Engineer: The site on this bacterial helix-turn-helix domain-containing protein mixes arginines and acidic residues with aromatic rings and exposed backbone. An antibody Fv has to accommodate charge, oily surface and hydrogen bonding in one small area.

The target is: MNEHEPWVSVEEVAKHLGIAKDTVYRWIESKSLPACRVGRLWKFKLSQVDAWIEAGGAADSDNEKVEP

The starting Fv is: VH: QVQLPESGPRLVKPSETLSLTCSVSGESINDPSRVYTWIRQHPGKGLEWIGNIMHLLGSDYSPSLKTRLTISIDTSKNQFYLRLNSATAADTAVYYCARDLQDYESGDDVNPNMYVWGQGTTVTVSS VL: DIVMTQSPLSLPVTPGEPASISCRSSQSLLFFDGENLLDWYLQKPGQSPQLLIYLASNRLSGVPDRFSGSGSGTYFTLKISRVEAEDVGVYYCMQLLETPDTFGQGTKVEIK

A model of the two together, with the target as the first chain:
Amino acid sequence: MNEHEPWVSVEEVAKHLGIAKDTVYRWIESKSLPACRVGRLWKFKLSQVDAWIEAGGAADSDNEKVEP
Amino acid sequence: QVQLPESGPRLVKPSETLSLTCSVSGESINDPSRVYTWIRQHPGKGLEWIGNIMHLLGSDYSPSLKTRLTISIDTSKNQFYLRLNSATAADTAVYYCARDLQDYESGDDVNPNMYVWGQGTTVTVSS
Amino acid sequence: DIVMTQSPLSLPVTPGEPASISCRSSQSLLFFDGENLLDWYLQKPGQSPQLLIYLASNRLSGVPDRFSGSGSGTYFTLKISRVEAEDVGVYYCMQLLETPDTFGQGTKVEIK
């Protein structure tokens, strides 16, 4: 099933998650959204994005961090 | 209209640091979908890509310059910077800043404001 | 690094005649989505470079239709159907598939 999964753009991830493209870019840095860099482009596998969601990756992060 | 004026010293002595500023006007640099780039052109030569920076998403540097090169961004001043340590005469060039988008495709509505270059500034490295 | 090789490097033309510039890359520029990641720039005398053609064949808004881009994979062509005096300058192809972004050597187009 995942052996032939296409790489998708930021726009596809944004549609898939129901969020803005800007949020997708920010989550790469802030929440370690799984992404691969190809030249200047960011590419994703939706199965990895879904697994990251299911693991709580989109939640406000680290229960262990103290709010500044 | 987006504009990208370059500024900085026009004469740099060998071994000193070449430092340039690109001031971004007409848009906010606080948008990670934009790629801010330095390119240079040696006298009588073609274009050479130096490196880029994307807000929050990091930088890429030319392998030949990487050990001497820092590109940075200050979102509060709406500027990005070039710092090239240990300048030599080989660094004499016209320096351009430029802005592109990370994810454009043939189907996008592409207009002149999506690919912007500054006017260029000449830097001479000489004793 | 992807090496970009332009031909010719100097192209004297008579106004009203066609011009053709080629660009070869050391590896395919065809991306997964079917786009060729190659742009064409013109640097007019005393000016900064300006984009003409993006993704091999798409004219930027405001670029005259006498300019056309074509090609795929490793070989690309920029054509000017009828050269005008304002078309003089140096033309560059650039790949953006892999960092470092790399330019061809440039083709100087001038009126003979």

Analyst: Nothing here is measured: all structures and effects on binding are model predictions. Numbering is sequential along each chain, and each step is compared with the incumbent, the best design so far.

Engineer: What happens with heavy-chain D60T and light-chain F31A?

Analyst: The pair ranks level with the start, which stays. Beforehand, D60 in CDR-H2 forms a salt bridge with target R37, and F31 in CDR-L1 rests against target V38 and K43. The variant's pose is too uncertain to say what replaces them.

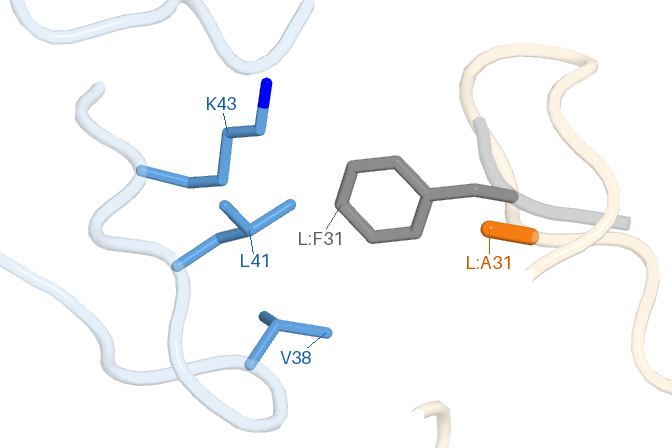
Light-chain F31A, laid onto the earlier pose near target V38, L41 and K43, with the old side chain gray, the new orange and the target blue. These views use one predicted model apiece and draw its polar contacts as dashes; the text goes by what most predictions agree on, which may be fewer bonds.

Engineer: And heavy-chain Q102N, in CDR-H3?

Analyst: It outperforms the start in silico and becomes the incumbent. Glutamine lies against target Y25 and hydrogen-bonds to target W42. Asparagine hydrogen-bonds to Y25, packs against W42 and pairs backbone to backbone with it. The shorter amide probably lets the loop settle against the target's strand, although some packing on target R26 and R37 is lost.

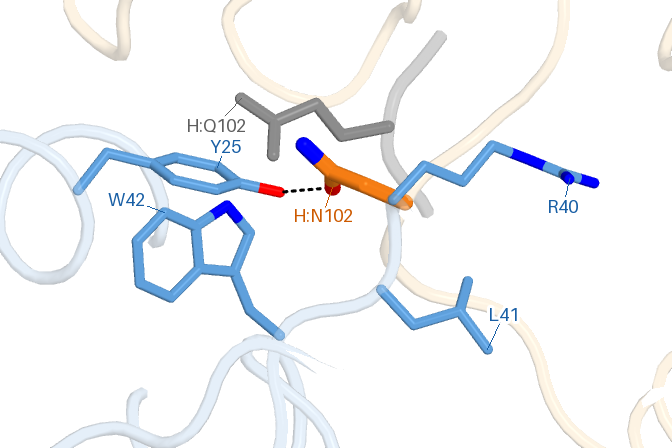
Heavy-chain Q102N with target Y25, R40, L41 and W42.

Engineer: What about heavy-chain L56I with L101N?

Analyst: A predicted gain, and both carry forward. In CDR-H2, leucine only grazes target R26 and E29, whereas isoleucine packs against R26. Position 101 in CDR-H3 keeps its backbone hydrogen bond to target R40. The added packing may help, despite lost salt bridges to target K21 and R40, but neither edit is tested alone.

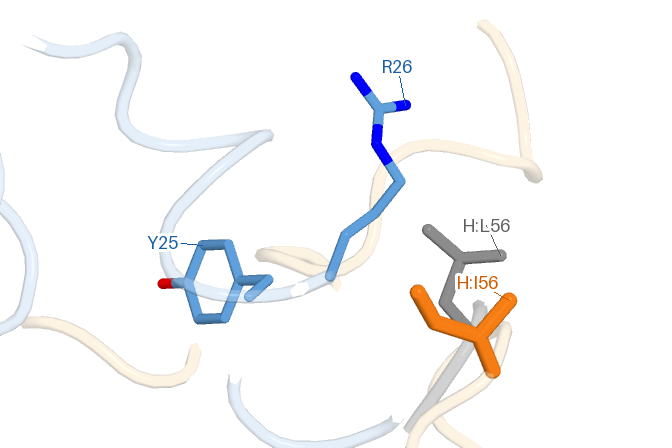
Heavy-chain L56I with target Y25 and R26.

Engineer: How do heavy-chain D103L and light-chain F32I fare?

Analyst: They rank far lower and are dropped. In the incumbent, D103 in CDR-H3 hydrogen-bonds to target S9, and F32 in CDR-L1 brushes target W7. Leucine's side chain cannot make that bond, a possible cause, but no reliable pose emerges.

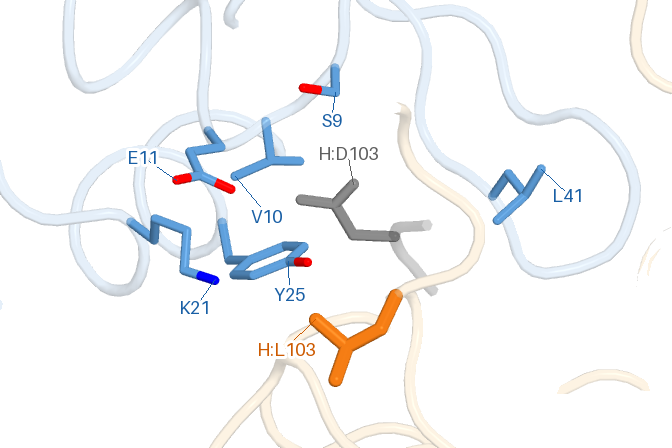
Heavy-chain D103L with target S9, V10, E11, K21, Y25 and L41.

Engineer: And light-chain L96V, in CDR-L3?

Analyst: The ranking hardly moves, so the incumbent stays. Leucine packs against target L41, while the shorter valine only skims target V38, G39 and R40. That packing seems dispensable.

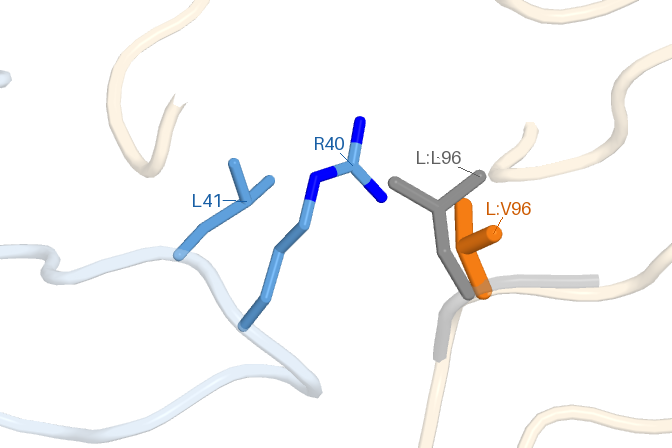
Light-chain L96V with target R40 and L41.

Engineer: What does heavy-chain S33M do in CDR-H1?

Analyst: It is neutral in silico and is not kept. Serine and methionine both lie against target Y25, so extra length apparently adds little.

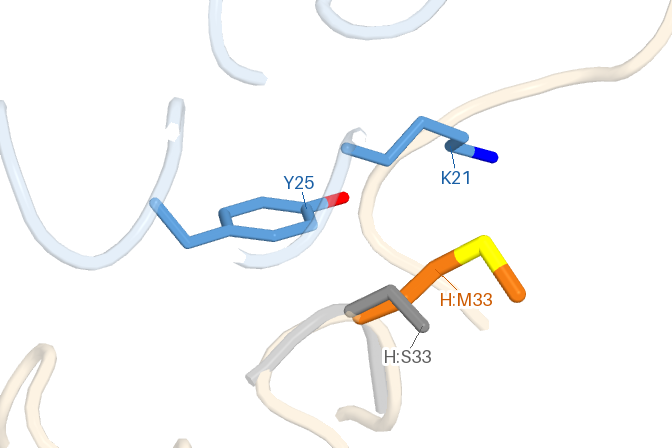
Heavy-chain S33M with target K21 and Y25.

Engineer: How about heavy-chain N52D, in CDR-H2?

Analyst: Predicted binding is about unchanged, and the incumbent holds. Asparagine sits at the fringe of target R40. Aspartate forms a salt bridge with target R37, but heavy-chain D60 loses its own, so the arginine may simply be trading partners.

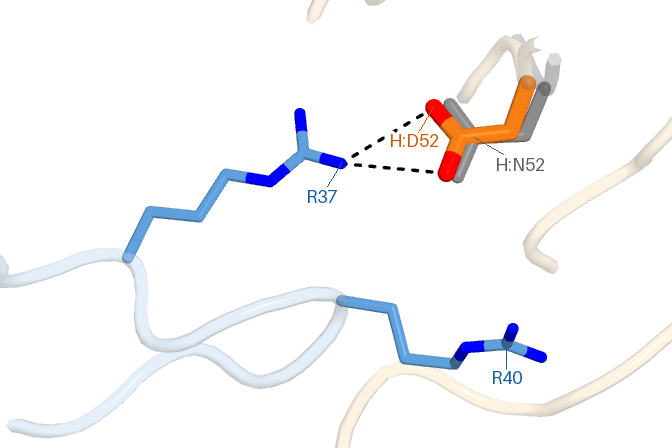
Heavy-chain N52D with target R37 and R40.

Engineer: What follows from heavy-chain E105H and light-chain T99I?

Analyst: Together they are predicted to stabilize the complex, giving a new incumbent. E105 in CDR-H3 puts a negative charge near target E11, which the largely neutral histidine just touches. In CDR-L3, threonine has no lasting contact, but isoleucine packs against target G39. Less repulsion, more packing or both could account for it.

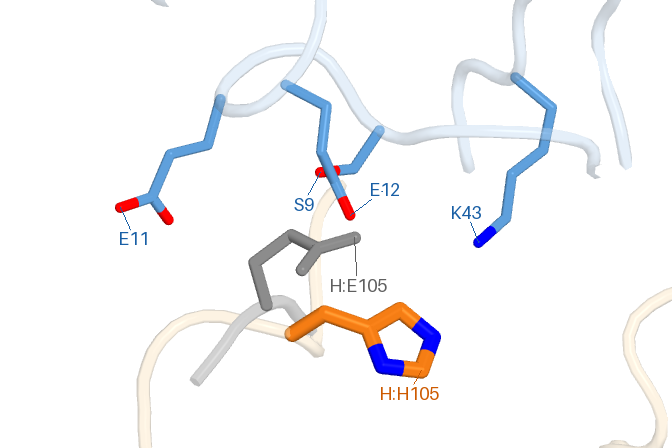
Heavy-chain E105H with target S9, E11, E12 and K43.

Engineer: And heavy-chain M54W with N102V?

Analyst: A large predicted loss, so both are discarded. In CDR-H2, tryptophan presses against target R37, R40 and W42, which methionine only brushes. Valine gives up N102's hydrogen bond to target Y25 and its close aromatic packing, and heavy-chain N101 loses its bond to R40. Either edit could be dislodging CDR-H3.

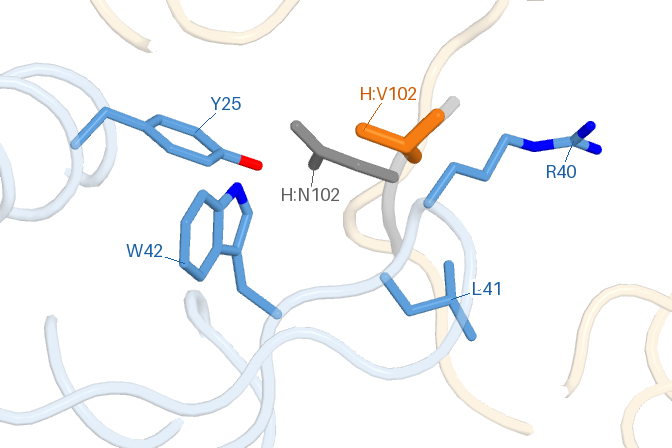
Heavy-chain N102V with target Y25, R40, L41 and W42.

Engineer: What about heavy-chain M54R alone?

Analyst: It underperforms the incumbent in silico and is dropped. Arginine packs against target R40 and bonds to its backbone, but brings positive charge near target R37. The hydrogen bonds from heavy-chain N101 to R40 and N102 to target Y25 disappear, as they do in the tryptophan variant. A bigger residue here may crowd the loop.

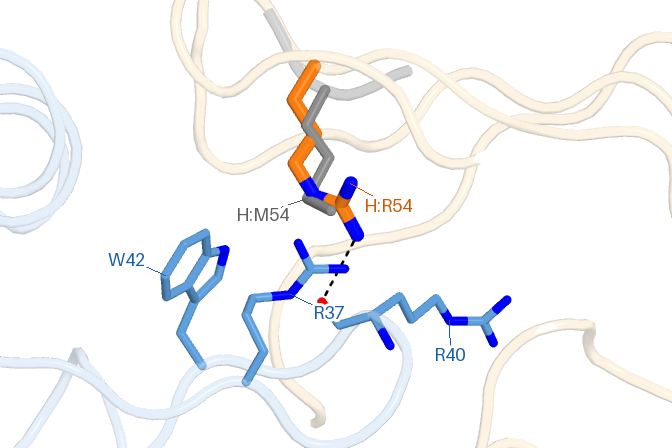
Heavy-chain M54R with target R37, R40 and W42.

Engineer: How do heavy-chain N101Y and light-chain E98N compare?

Analyst: They rank alongside the incumbent, which stays. Tyrosine keeps the bond to target R40, as leucine and asparagine do, presumably because it uses the backbone. Position 98 in CDR-L3 goes from grazing target G39 to no persistent contact.

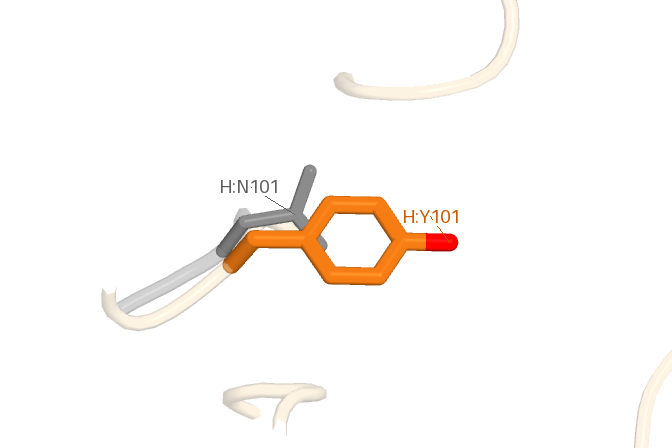
Heavy-chain N101Y, with no target residue close enough to be drawn.

Engineer: And heavy-chain D103N with light-chain F32Y?

Analyst: This variant is less likely to bind, by the model, and is set aside. Asparagine removes a negative charge near target E11 but loses the hydrogen bond to target S9. Tyrosine, like phenylalanine, only brushes target W7. The lost bond would also fit the D103L result, though both steps change light-chain F32 too.

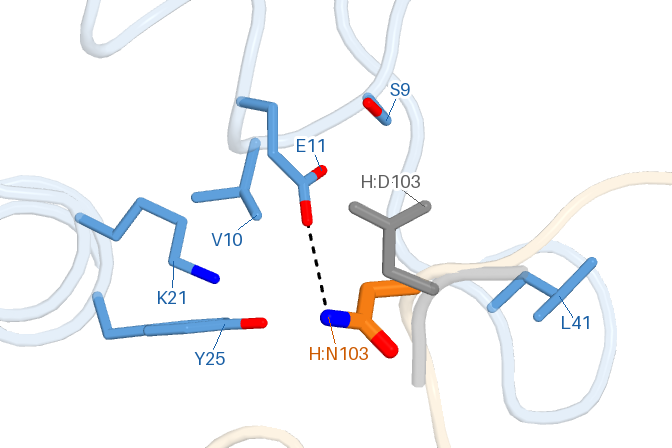
Heavy-chain D103N with target S9, V10, E11, K21, Y25 and L41.

Engineer: What comes of heavy-chain S33F with N102W?

Analyst: They underperform badly in silico and are not kept. Both original residues lie against target Y25, and N102 also hydrogen-bonds to it and packs against target W42. The new rings may not fit, but without a dependable pose that is conjecture.

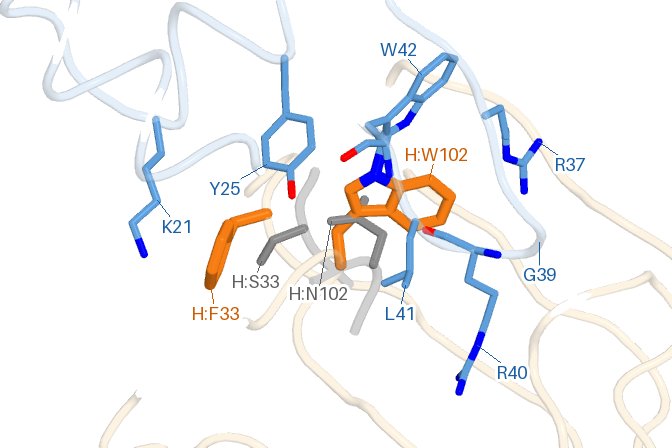
Heavy-chain N102W and S33F with target K21, Y25, R37, G39, R40, L41 and W42.

Engineer: What about heavy-chain D60L and S106G?

Analyst: They are predicted to destabilize the complex sharply, so the incumbent stands. Leucine swaps the salt bridge to target R37 for packing, and light-chain L97 loses its backbone bond to target G39. Position 106 in CDR-H3 has no steady contact either way, which points toward D60L, although glycine could loosen the loop.

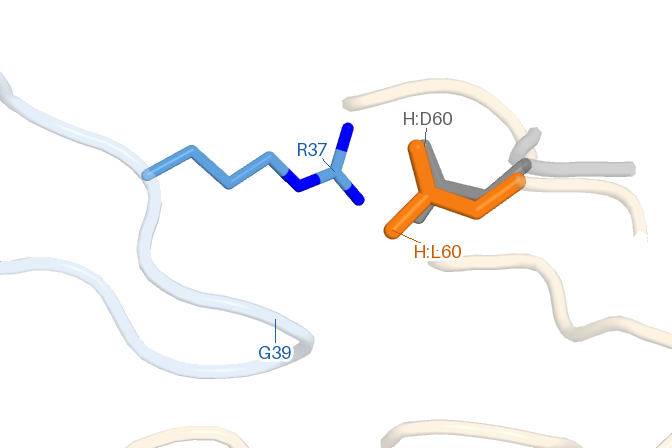
Heavy-chain D60L with target R37 and G39.

Engineer: And light-chain F32S with L97F?

Analyst: The pair ranks higher and becomes the incumbent. Serine still only grazes target W7, and phenylalanine in CDR-L3 keeps leucine's backbone hydrogen bond with target G39. These contacts do not explain the improvement.

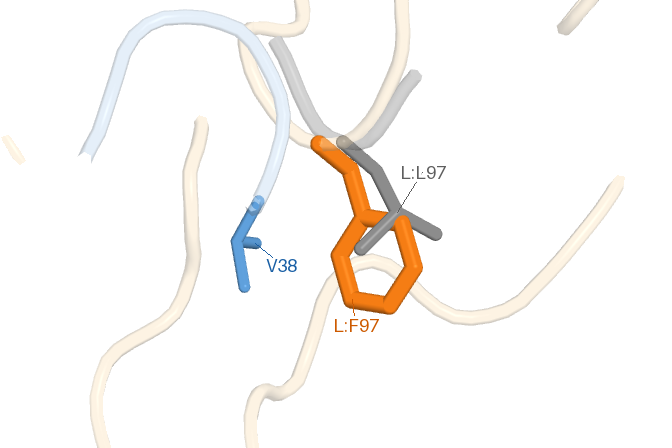
Light-chain L97F with target V38.

Engineer: What does heavy-chain D60W do?

Analyst: It brings a large predicted loss and is dropped. Tryptophan packs against target R37 in place of the salt bridge, and new contacts elsewhere do not compensate. Since the early threonine variant ranks level with the start, the trouble may be hydrophobic bulk as much as missing charge.

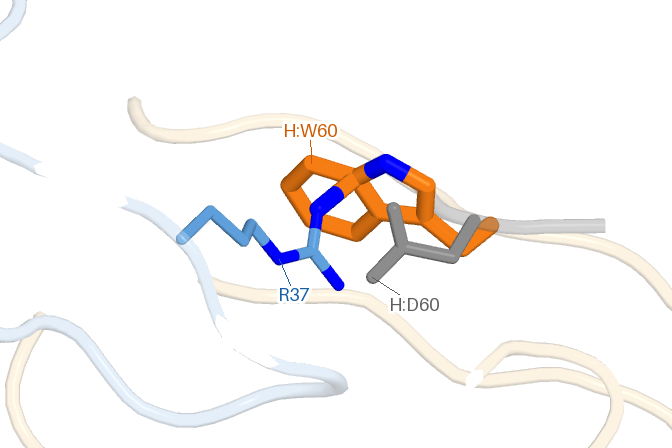
Heavy-chain D60W with target R37.

Engineer: Which design is best overall?

Analyst: The one carrying heavy-chain L56I, L101N, Q102N and E105H with light-chain F32S, L97F and T99I. It ranks far higher than the start, and its predicted interface is moderately confident.

Its sequence is: VH: QVQLPESGPRLVKPSETLSLTCSVSGESINDPSRVYTWIRQHPGKGLEWIGNIMHILGSDYSPSLKTRLTISIDTSKNQFYLRLNSATAADTAVYYCARDNNDYHSGDDVNPNMYVWGQGTTVTVSS VL: DIVMTQSPLSLPVTPGEPASISCRSSQSLLFSDGENLLDWYLQKPGQSPQLLIYLASNRLSGVPDRFSGSGSGTYFTLKISRVEAEDVGVYYCMQLFEIPDTFGQGTKVEIK

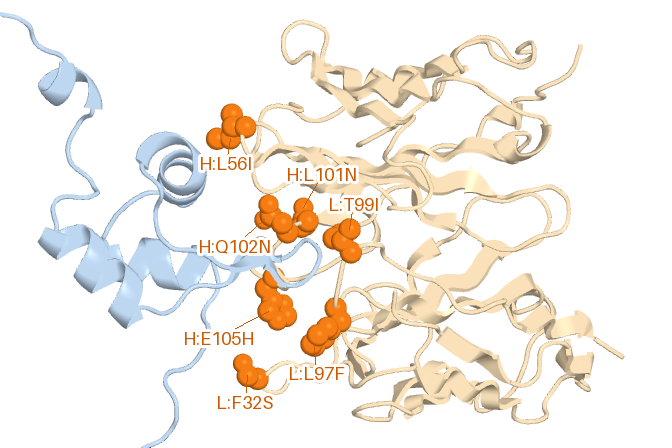
The final complex, with the target pale blue, the binder pale orange and side chains that differ from the start as orange spheres.

Engineer: So what does this target want from a binder?

Analyst: The predictions favor a short amide at heavy-chain 102, fitted between target Y25 and W42, with heavy-chain L57 packing on the same rings and I56 against target R26. Acids meet the target's positive charges: heavy-chain D60 at R37, heavy-chain D100 at R40 and light-chain D33 at K43, though only D60 is varied. Heavy-chain 101 and light-chain 97 bond through their backbones to target R40 and G39 and accept different side chains.

More tentatively, from paired edits, they favor aspartate at heavy-chain 103, an uncharged residue at heavy-chain 105 near target E11, and a hydrophobic one at light-chain 99 against target G39. They disfavor large hydrophobic residues at heavy-chain 60, arginine at heavy-chain 54, and probably hydrophobic replacements for heavy-chain N102.